Stepwise substitutions in a minibinder against 7,8-dihydroneopterin aldolase

The target was 7,8-dihydroneopterin aldolase from Cellvibrionales, an enzyme of folate biosynthesis. The site combined a short helix with neighbouring strands and loops. Every structure and binding effect described here was computed, and none was measured in a laboratory.

Target sequence: MSLDRVHIEGLRTRAVIGCCGWERLVKQPLVFDIELFGDFSRAASTDDVTHALDYAAISSSVKTFVEASSFQLLEALIEAVARQLLDIAAVEKVNLRIRKPYAVADASVGISIERTRQ

Starting binder, 91 residues: MSEYTEKLLREAERKGIRGDREEYEFLLEKFEEEFLKFKRRARPILEKSDDPEAREELIEMLEEAKEKFKELKEELERKFRRRRGRGGRRR

The predicted pose of the binder on its target:
Amino acid sequence: MSLDRVHIEGLRTRAVIGCCGWERLVKQPLVFDIELFGDFSRAASTDDVTHALDYAAISSSVKTFVEASSFQLLEALIEAVARQLLDIAAVEKVNLRIRKPYAVADASVGISIERTRQ
Amino acid sequence: MSEYTEKLLREAERKGIRGDREEYEFLLEKFEEEFLKFKRRARPILEKSDDPEAREELIEMLEEAKEKFKELKEELERKFRRRRGRGGRRR
């Protein structure tokens, strides 16, 4: 049985990321696509904002964390973000995608993961 | 001190480079090398981008890197001139 999901798409951040020397000196754009899975039927039936995921606060929290980070690997960064999101009680599963738009000239390079609360 | 600078100082130590001046010169050469690599990588991306926001972001990255490399180079040159100066003369 599939869960409902909340989308946060195209979340733009700037962070130190990568192994190269110049990458340690400057913040690079990173674009996140986030899907937060859970049971949102209560919010739907009550029309009460206190029963819904606060996607604005979640987006702000992710942006703050990412922009303060200095991971070398996208793999490490995306895992840290997944753990932060799964600490939210209503979130049972996350799909995450990071794009590093300037990694290569002719392509969008990125990583995607799916993680479920244990 | 930045994580990158610490990495370069460890590399200098492994190569037997010793002395404040020699270590700073090594750092400057490595920073200039990395800035050149950055410029070579960024040029084709900037030339091929059709997205004005993406181009602006890349330009901002280039300017930030250029400024940081310039600041480091000036700091090293100032320290080198001070250590060579015999009465504070400057040119």

On the target, the helix carried Gly21, Trp22, Arg24 and Leu25, the strands carried Arg12, Arg14, Gln28 and Pro29, and loops supplied Val26, Lys27 and the stretch from Tyr102 to Asp106. Below, substituted residues always belong to the binder. Each step was compared with the parent sequence, meaning the best design up to that point.

The first step changed Ile45 to Trp and Met61 to Ala. Ile45, in helix 2, had rested on the target's Tyr102 and Ala105, and Met61, in helix 3, on its Trp22, Gln28 and Pro29. The pair scored below the parent sequence and was dropped. No reliable bound arrangement emerged, so neither the added bulk nor the lost side chain could be singled out.

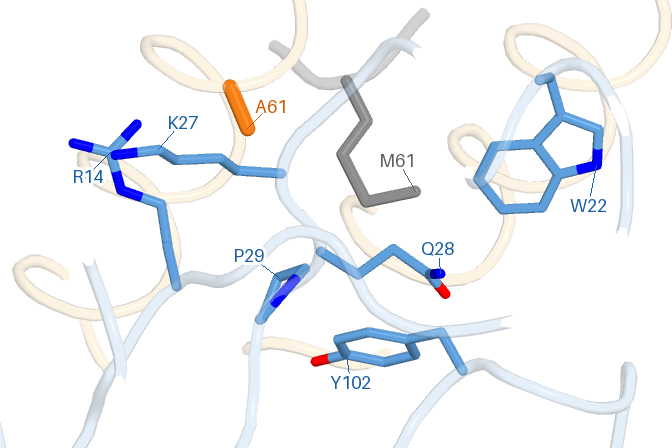
Met61 to Ala near target Trp22, Gln28 and Pro29, with the old side chain gray, the new one orange and target residues blue. Throughout, dashed lines are the polar contacts of just the one model drawn; the text counts only contacts that most of the models share.

Step 2 changed only Met61 to Gln, at the same contact with target Trp22, Gln28 and Pro29. This was predicted to impair binding and was discarded. Again the binder could not be placed with confidence. Glutamine is nearly as long as methionine, so its polar amide probably suited this largely nonpolar patch poorly.

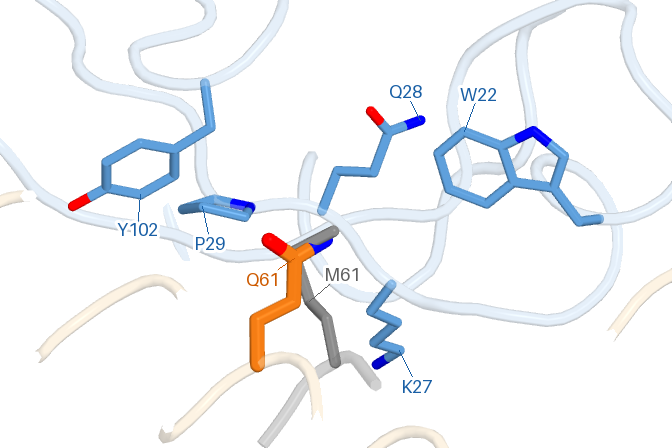
Met61 to Gln near target Trp22, Gln28 and Pro29.

Step 3 changed Phe38 to Leu in helix 2, where the phenyl ring had lain against target Trp22. Predicted binding was far stronger, and this became the parent sequence. Leucine kept that contact, while binder Glu34 gained packing against Trp22 and a hydrogen bond to its backbone, although Met61 lost touch with it. The smaller side chain may have let helix 2 settle more snugly around the tryptophan.

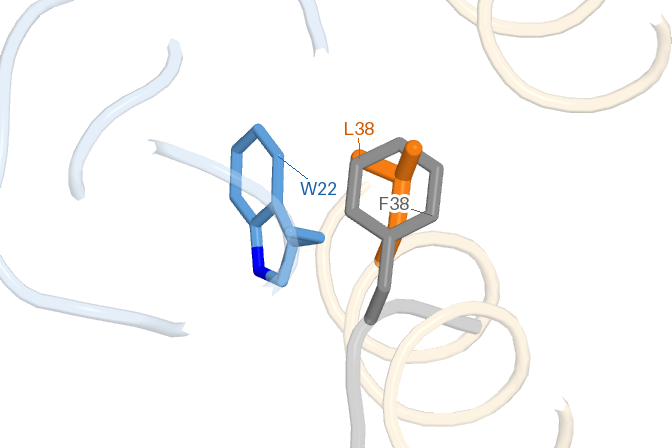
Phe38 to Leu beside target Trp22.

Step 4 combined Tyr4 to Leu in helix 1 with Glu53 to Arg in helix 3. Tyr4 had touched target Gly21 and Leu25, while Glu53 had no lasting partner. The variant came out ahead in the prediction and was carried forward. Leu4 kept both contacts, binder Glu3 gained a salt bridge to target Arg24, and Met61 returned to Trp22. Arg53 lay against target Arg12 despite their like charges. A better fit of helix 1 was plausible, but neither substitution was tested alone.

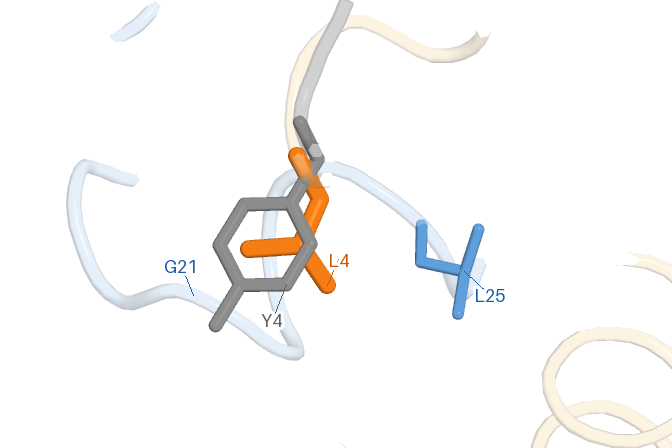
Tyr4 to Leu beside target Gly21 and Leu25.

Step 5 paired Ala54 to Glu with Glu64 to Gln, both in helix 3. Ala54 had touched target Tyr102, and Glu64 had formed a salt bridge with Arg14 while leaning on Val26. The prediction was essentially unchanged, so the parent sequence stayed. Glu54 still met Tyr102, and Gln64 hydrogen bonded to the backbone of target Lys27. Binder Glu60 took over the bridge to Arg14, perhaps offsetting the lost charge.

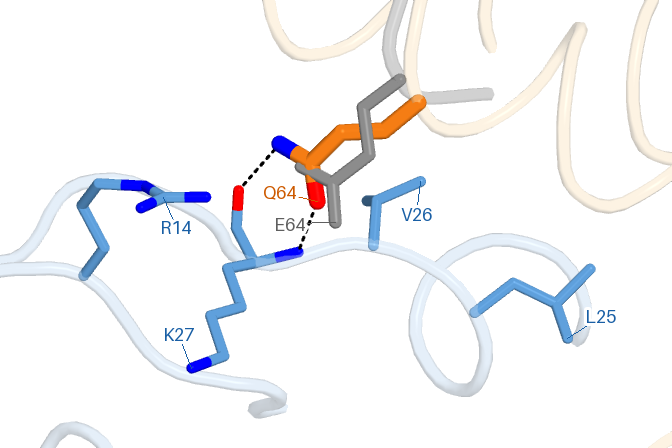
Glu64 to Gln near target Arg14, Val26 and Lys27.

In step 6, Ser2 went to His and Arg41 to Leu. Ser2, near the binder's amino terminus, had no regular contact, whereas Arg41, in helix 2, had hydrogen bonded to the backbone of target Tyr102 and Ala103. The result was superior by the score, and both substitutions were kept. His2 reached target Arg24 and Leu25, and Leu41 nestled against Trp22, Val104 and Ala105. Nonpolar packing may have outweighed the lost hydrogen bonds, though the histidine could also have contributed.

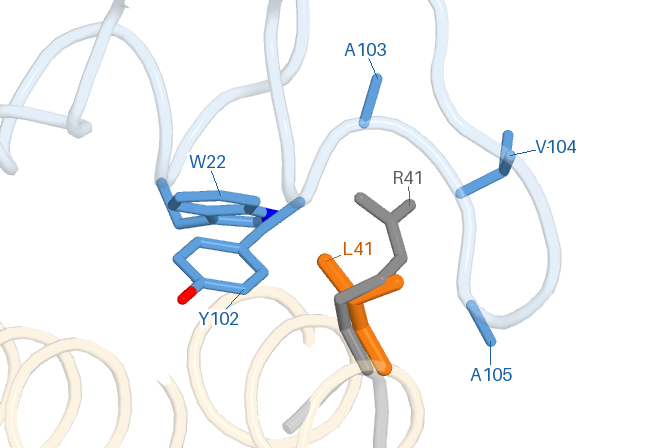
Arg41 to Leu among target Trp22 and residues Tyr102 to Ala105.

Step 7 changed Ile45, then touching target Ala105, to His. It came out behind in the prediction and was set aside. Histidine added contact with Tyr102 and hydrogen bonds to the backbone of Val104 and Ala105, but binder Glu34 lost its packing on Trp22, and Met61 on Val26. The new bonds may not have repaid those losses or the cost of stripping water from a polar ring.

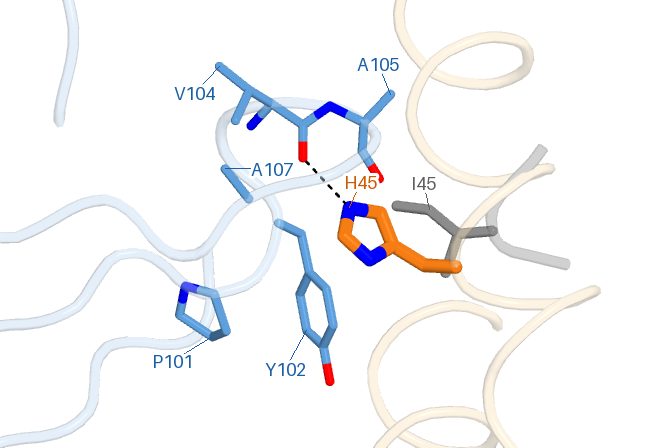
Ile45 to His near target Tyr102, Val104 and Ala105.

Step 8 changed Glu34 to Val and Met61 to Ile. Glu34, in helix 2, had hydrogen bonded to the backbone of target Gly21 and Trp22, and Met61 had lain against Trp22, Val26 and Tyr102. The variant scored far below the parent sequence and was dropped. It yielded no trustworthy complex. Valine cannot make those side-chain hydrogen bonds, and branched isoleucine lacks methionine's flexible reach, so either could have been responsible.

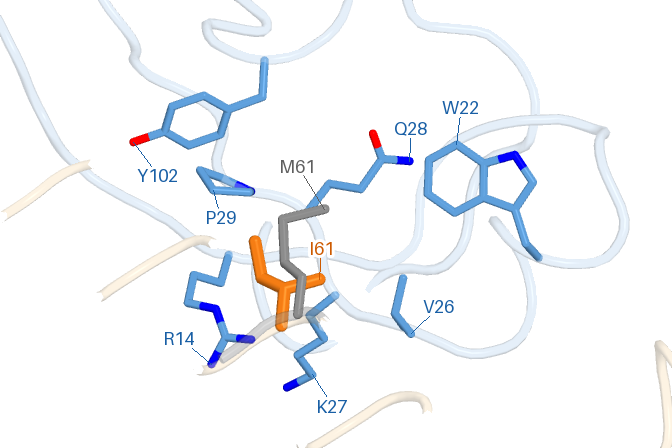
Met61 to Ile near target Trp22, Val26 and Tyr102.

Step 9 changed Glu3 to Gln in helix 1 and Lys68 to Glu in helix 3. Glu3 had bridged to target Arg24, and Lys68 had rested on Leu25. Predicted binding was weaker, and neither was retained. Glu68 still touched Leu25, but Gln3 offered Arg24 only a neutral hydrogen bond. Losing the charge pair was one possible cause.

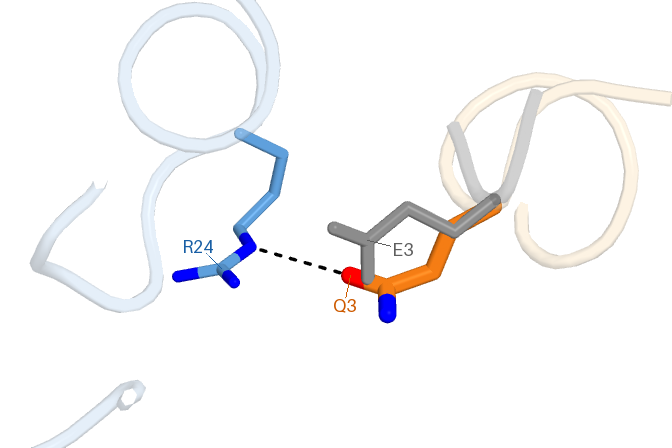
Glu3 to Gln beside target Arg24.

Step 10 brought Pro44 to Ala in helix 2 and Glu71 to Gln in helix 3. Pro44 had only grazed target Ala105, and Glu71 had no persistent contact. Together they were predicted to improve binding and entered the parent sequence. Neither gained a partner, though binder Ile45 regained target Tyr102. The contacts explained little, but removing a proline may have steadied helix 2.

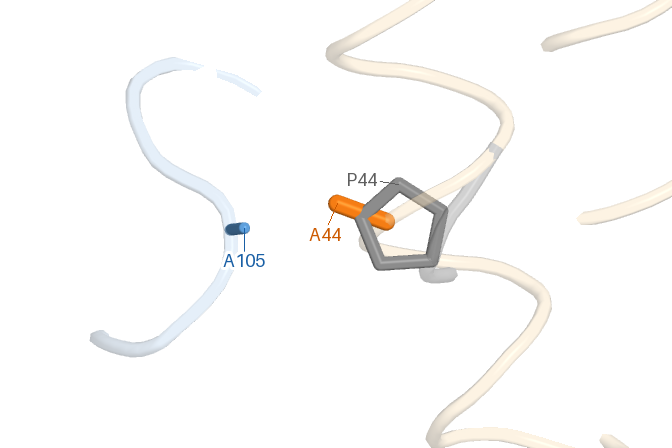
Pro44 to Ala near target Ala105.

Step 11 changed Ser49 to Thr, at a loop position with no stable target contact, and Glu64 to Val, at the contact with target Arg14 and Val26. The variant scored about level with the parent sequence, which was retained. Thr49 found no partner and Val64 merely brushed Leu25, suggesting that the salt bridge at position 64 was dispensable.

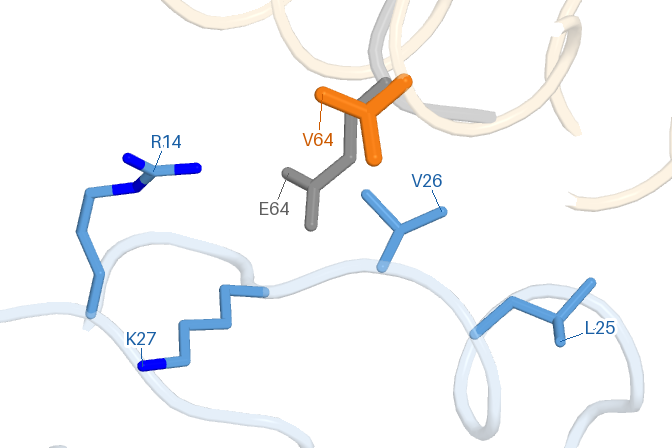
Glu64 to Val near target Arg14, Leu25 and Val26.

Step 12 changed Glu34 to Pro and Ala54 to Arg. Glu34 had been bonded to the backbone of target Gly21 and Trp22, and Ala54 had sat against Tyr102. This pair was far inferior by the score and was discarded. Both new residues still touched those partners, but the hydrogen bonds were gone, and binder His2 and Glu3 lost some of their hold on the target helix. Proline may also have distorted helix 2, although a role for the arginine could not be excluded.

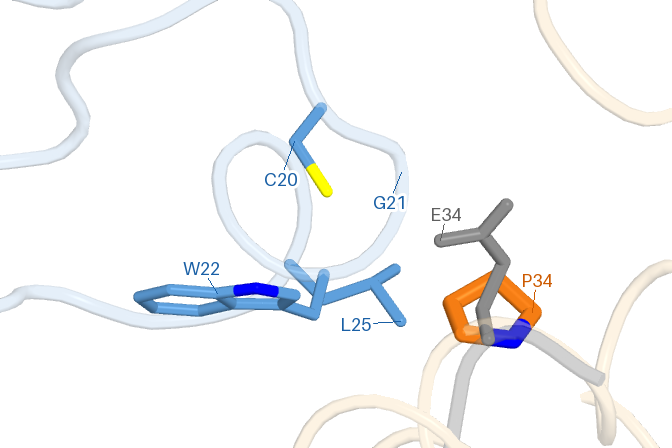
Glu34 to Pro beside target Gly21, Trp22 and Leu25.

Step 13 changed Glu60 to Ile and Phe69 to Tyr in helix 3. Glu60 had skimmed target Arg14, and Phe69 had pressed on Leu25. The variant fell behind in the prediction and was not kept. Ile60 remained marginal, while Tyr69 and binder Leu72 both lost Leu25. The added hydroxyl may have disturbed that nonpolar cluster.

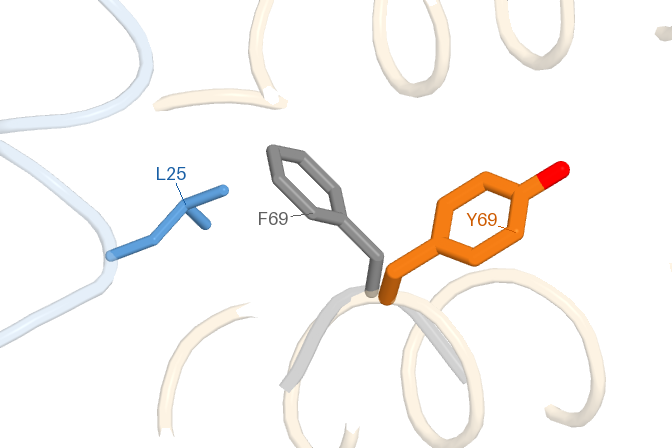
Phe69 to Tyr near target Leu25.

Step 14 again changed Glu64 to Val, now with Ala65 to Gly. Glu64 had engaged target Arg14 and Val26, and Ala65 had lightly touched Val26. Predicted binding hardly moved, and the parent sequence stood. Val64 made no consistent contact and Gly65 stayed peripheral, further evidence that these positions contributed little.

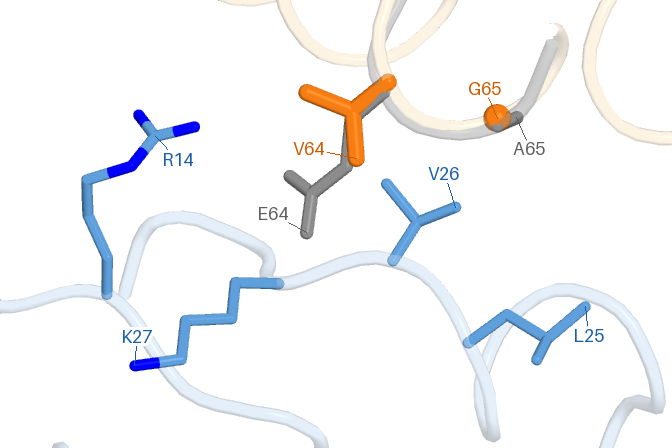
Glu64 to Val and Ala65 to Gly near target Arg14 and Val26.

Step 15 changed Leu41 to Asn and Ala54 to Gly. Leu41 had fitted against target Trp22, Val104 and Ala105, and Ala54 against Tyr102. Predicted binding was much weaker, so both were dropped. Asn41 only grazed Tyr102 and Ala103, Gly54 scarcely reached Tyr102, and binder Glu34 lost its hydrogen bond to Gly21. Both substitutions removed nonpolar surface, which probably loosened the interface.

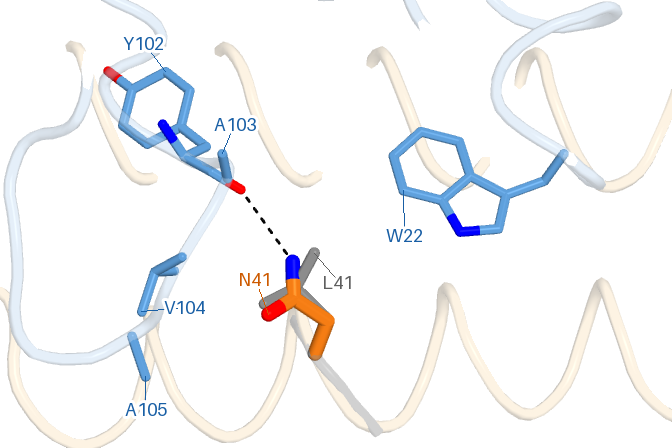
Leu41 to Asn near target Trp22, Val104 and Ala105.

Step 16 changed Lys48 to Gln in helix 2 and Glu57 to Arg in helix 3. Lys48 had formed a salt bridge with target Asp106, and Glu57 one with Arg12, along with a hydrogen bond to Tyr102. The variant scored below the parent sequence and was left out. Arg57 still rested on Pro29 and Tyr102, but both bridges and the hydrogen bond vanished. Lost charge pairing was the likely cause, with each substitution's share unknown.

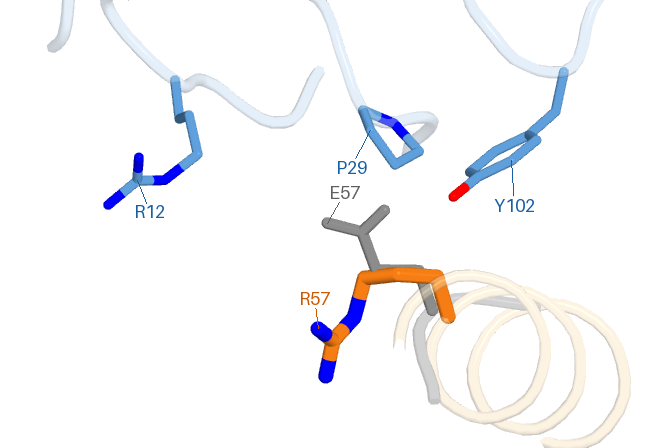
Glu57 to Arg near target Arg12, Pro29 and Tyr102.

The best design overall came from step 10. It carried His2, Leu4, Leu38, Leu41, Ala44, Arg53 and Gln71, scored far above the starting binder, and had a confidently predicted interface.

Final sequence: MHELTEKLLREAERKGIRGDREEYEFLLEKFEEEFLKLKRLARAILEKSDDPRAREELIEMLEEAKEKFKQLKEELERKFRRRRGRGGRRR

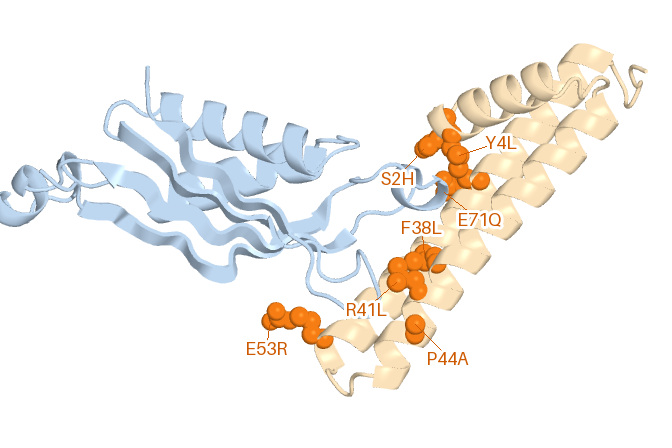
The final complex, with the target pale blue, the binder pale orange and side chains that differ from the start as orange spheres.

The predictions favored nonpolar side chains around target Trp22 and the loop bearing Tyr102: leucine at binder positions 38 and 41, isoleucine at 45 and methionine at 61. Target Leu25 was covered by the binder's Leu4, Phe69 and Leu72. The favored polar partners were Glu34 for the backbone of target Gly21 and Trp22, Glu3 for Arg24, Glu57 for Arg12 and Tyr102, and Lys48 for Asp106, though these were only tested in paired substitutions. Position 64 was tolerant. The predictions argued against histidine at 45 and glutamine at 61 and, less directly, against any other replacement tried for Met61, a small polar residue at 41, tyrosine at 69, or losing Glu34.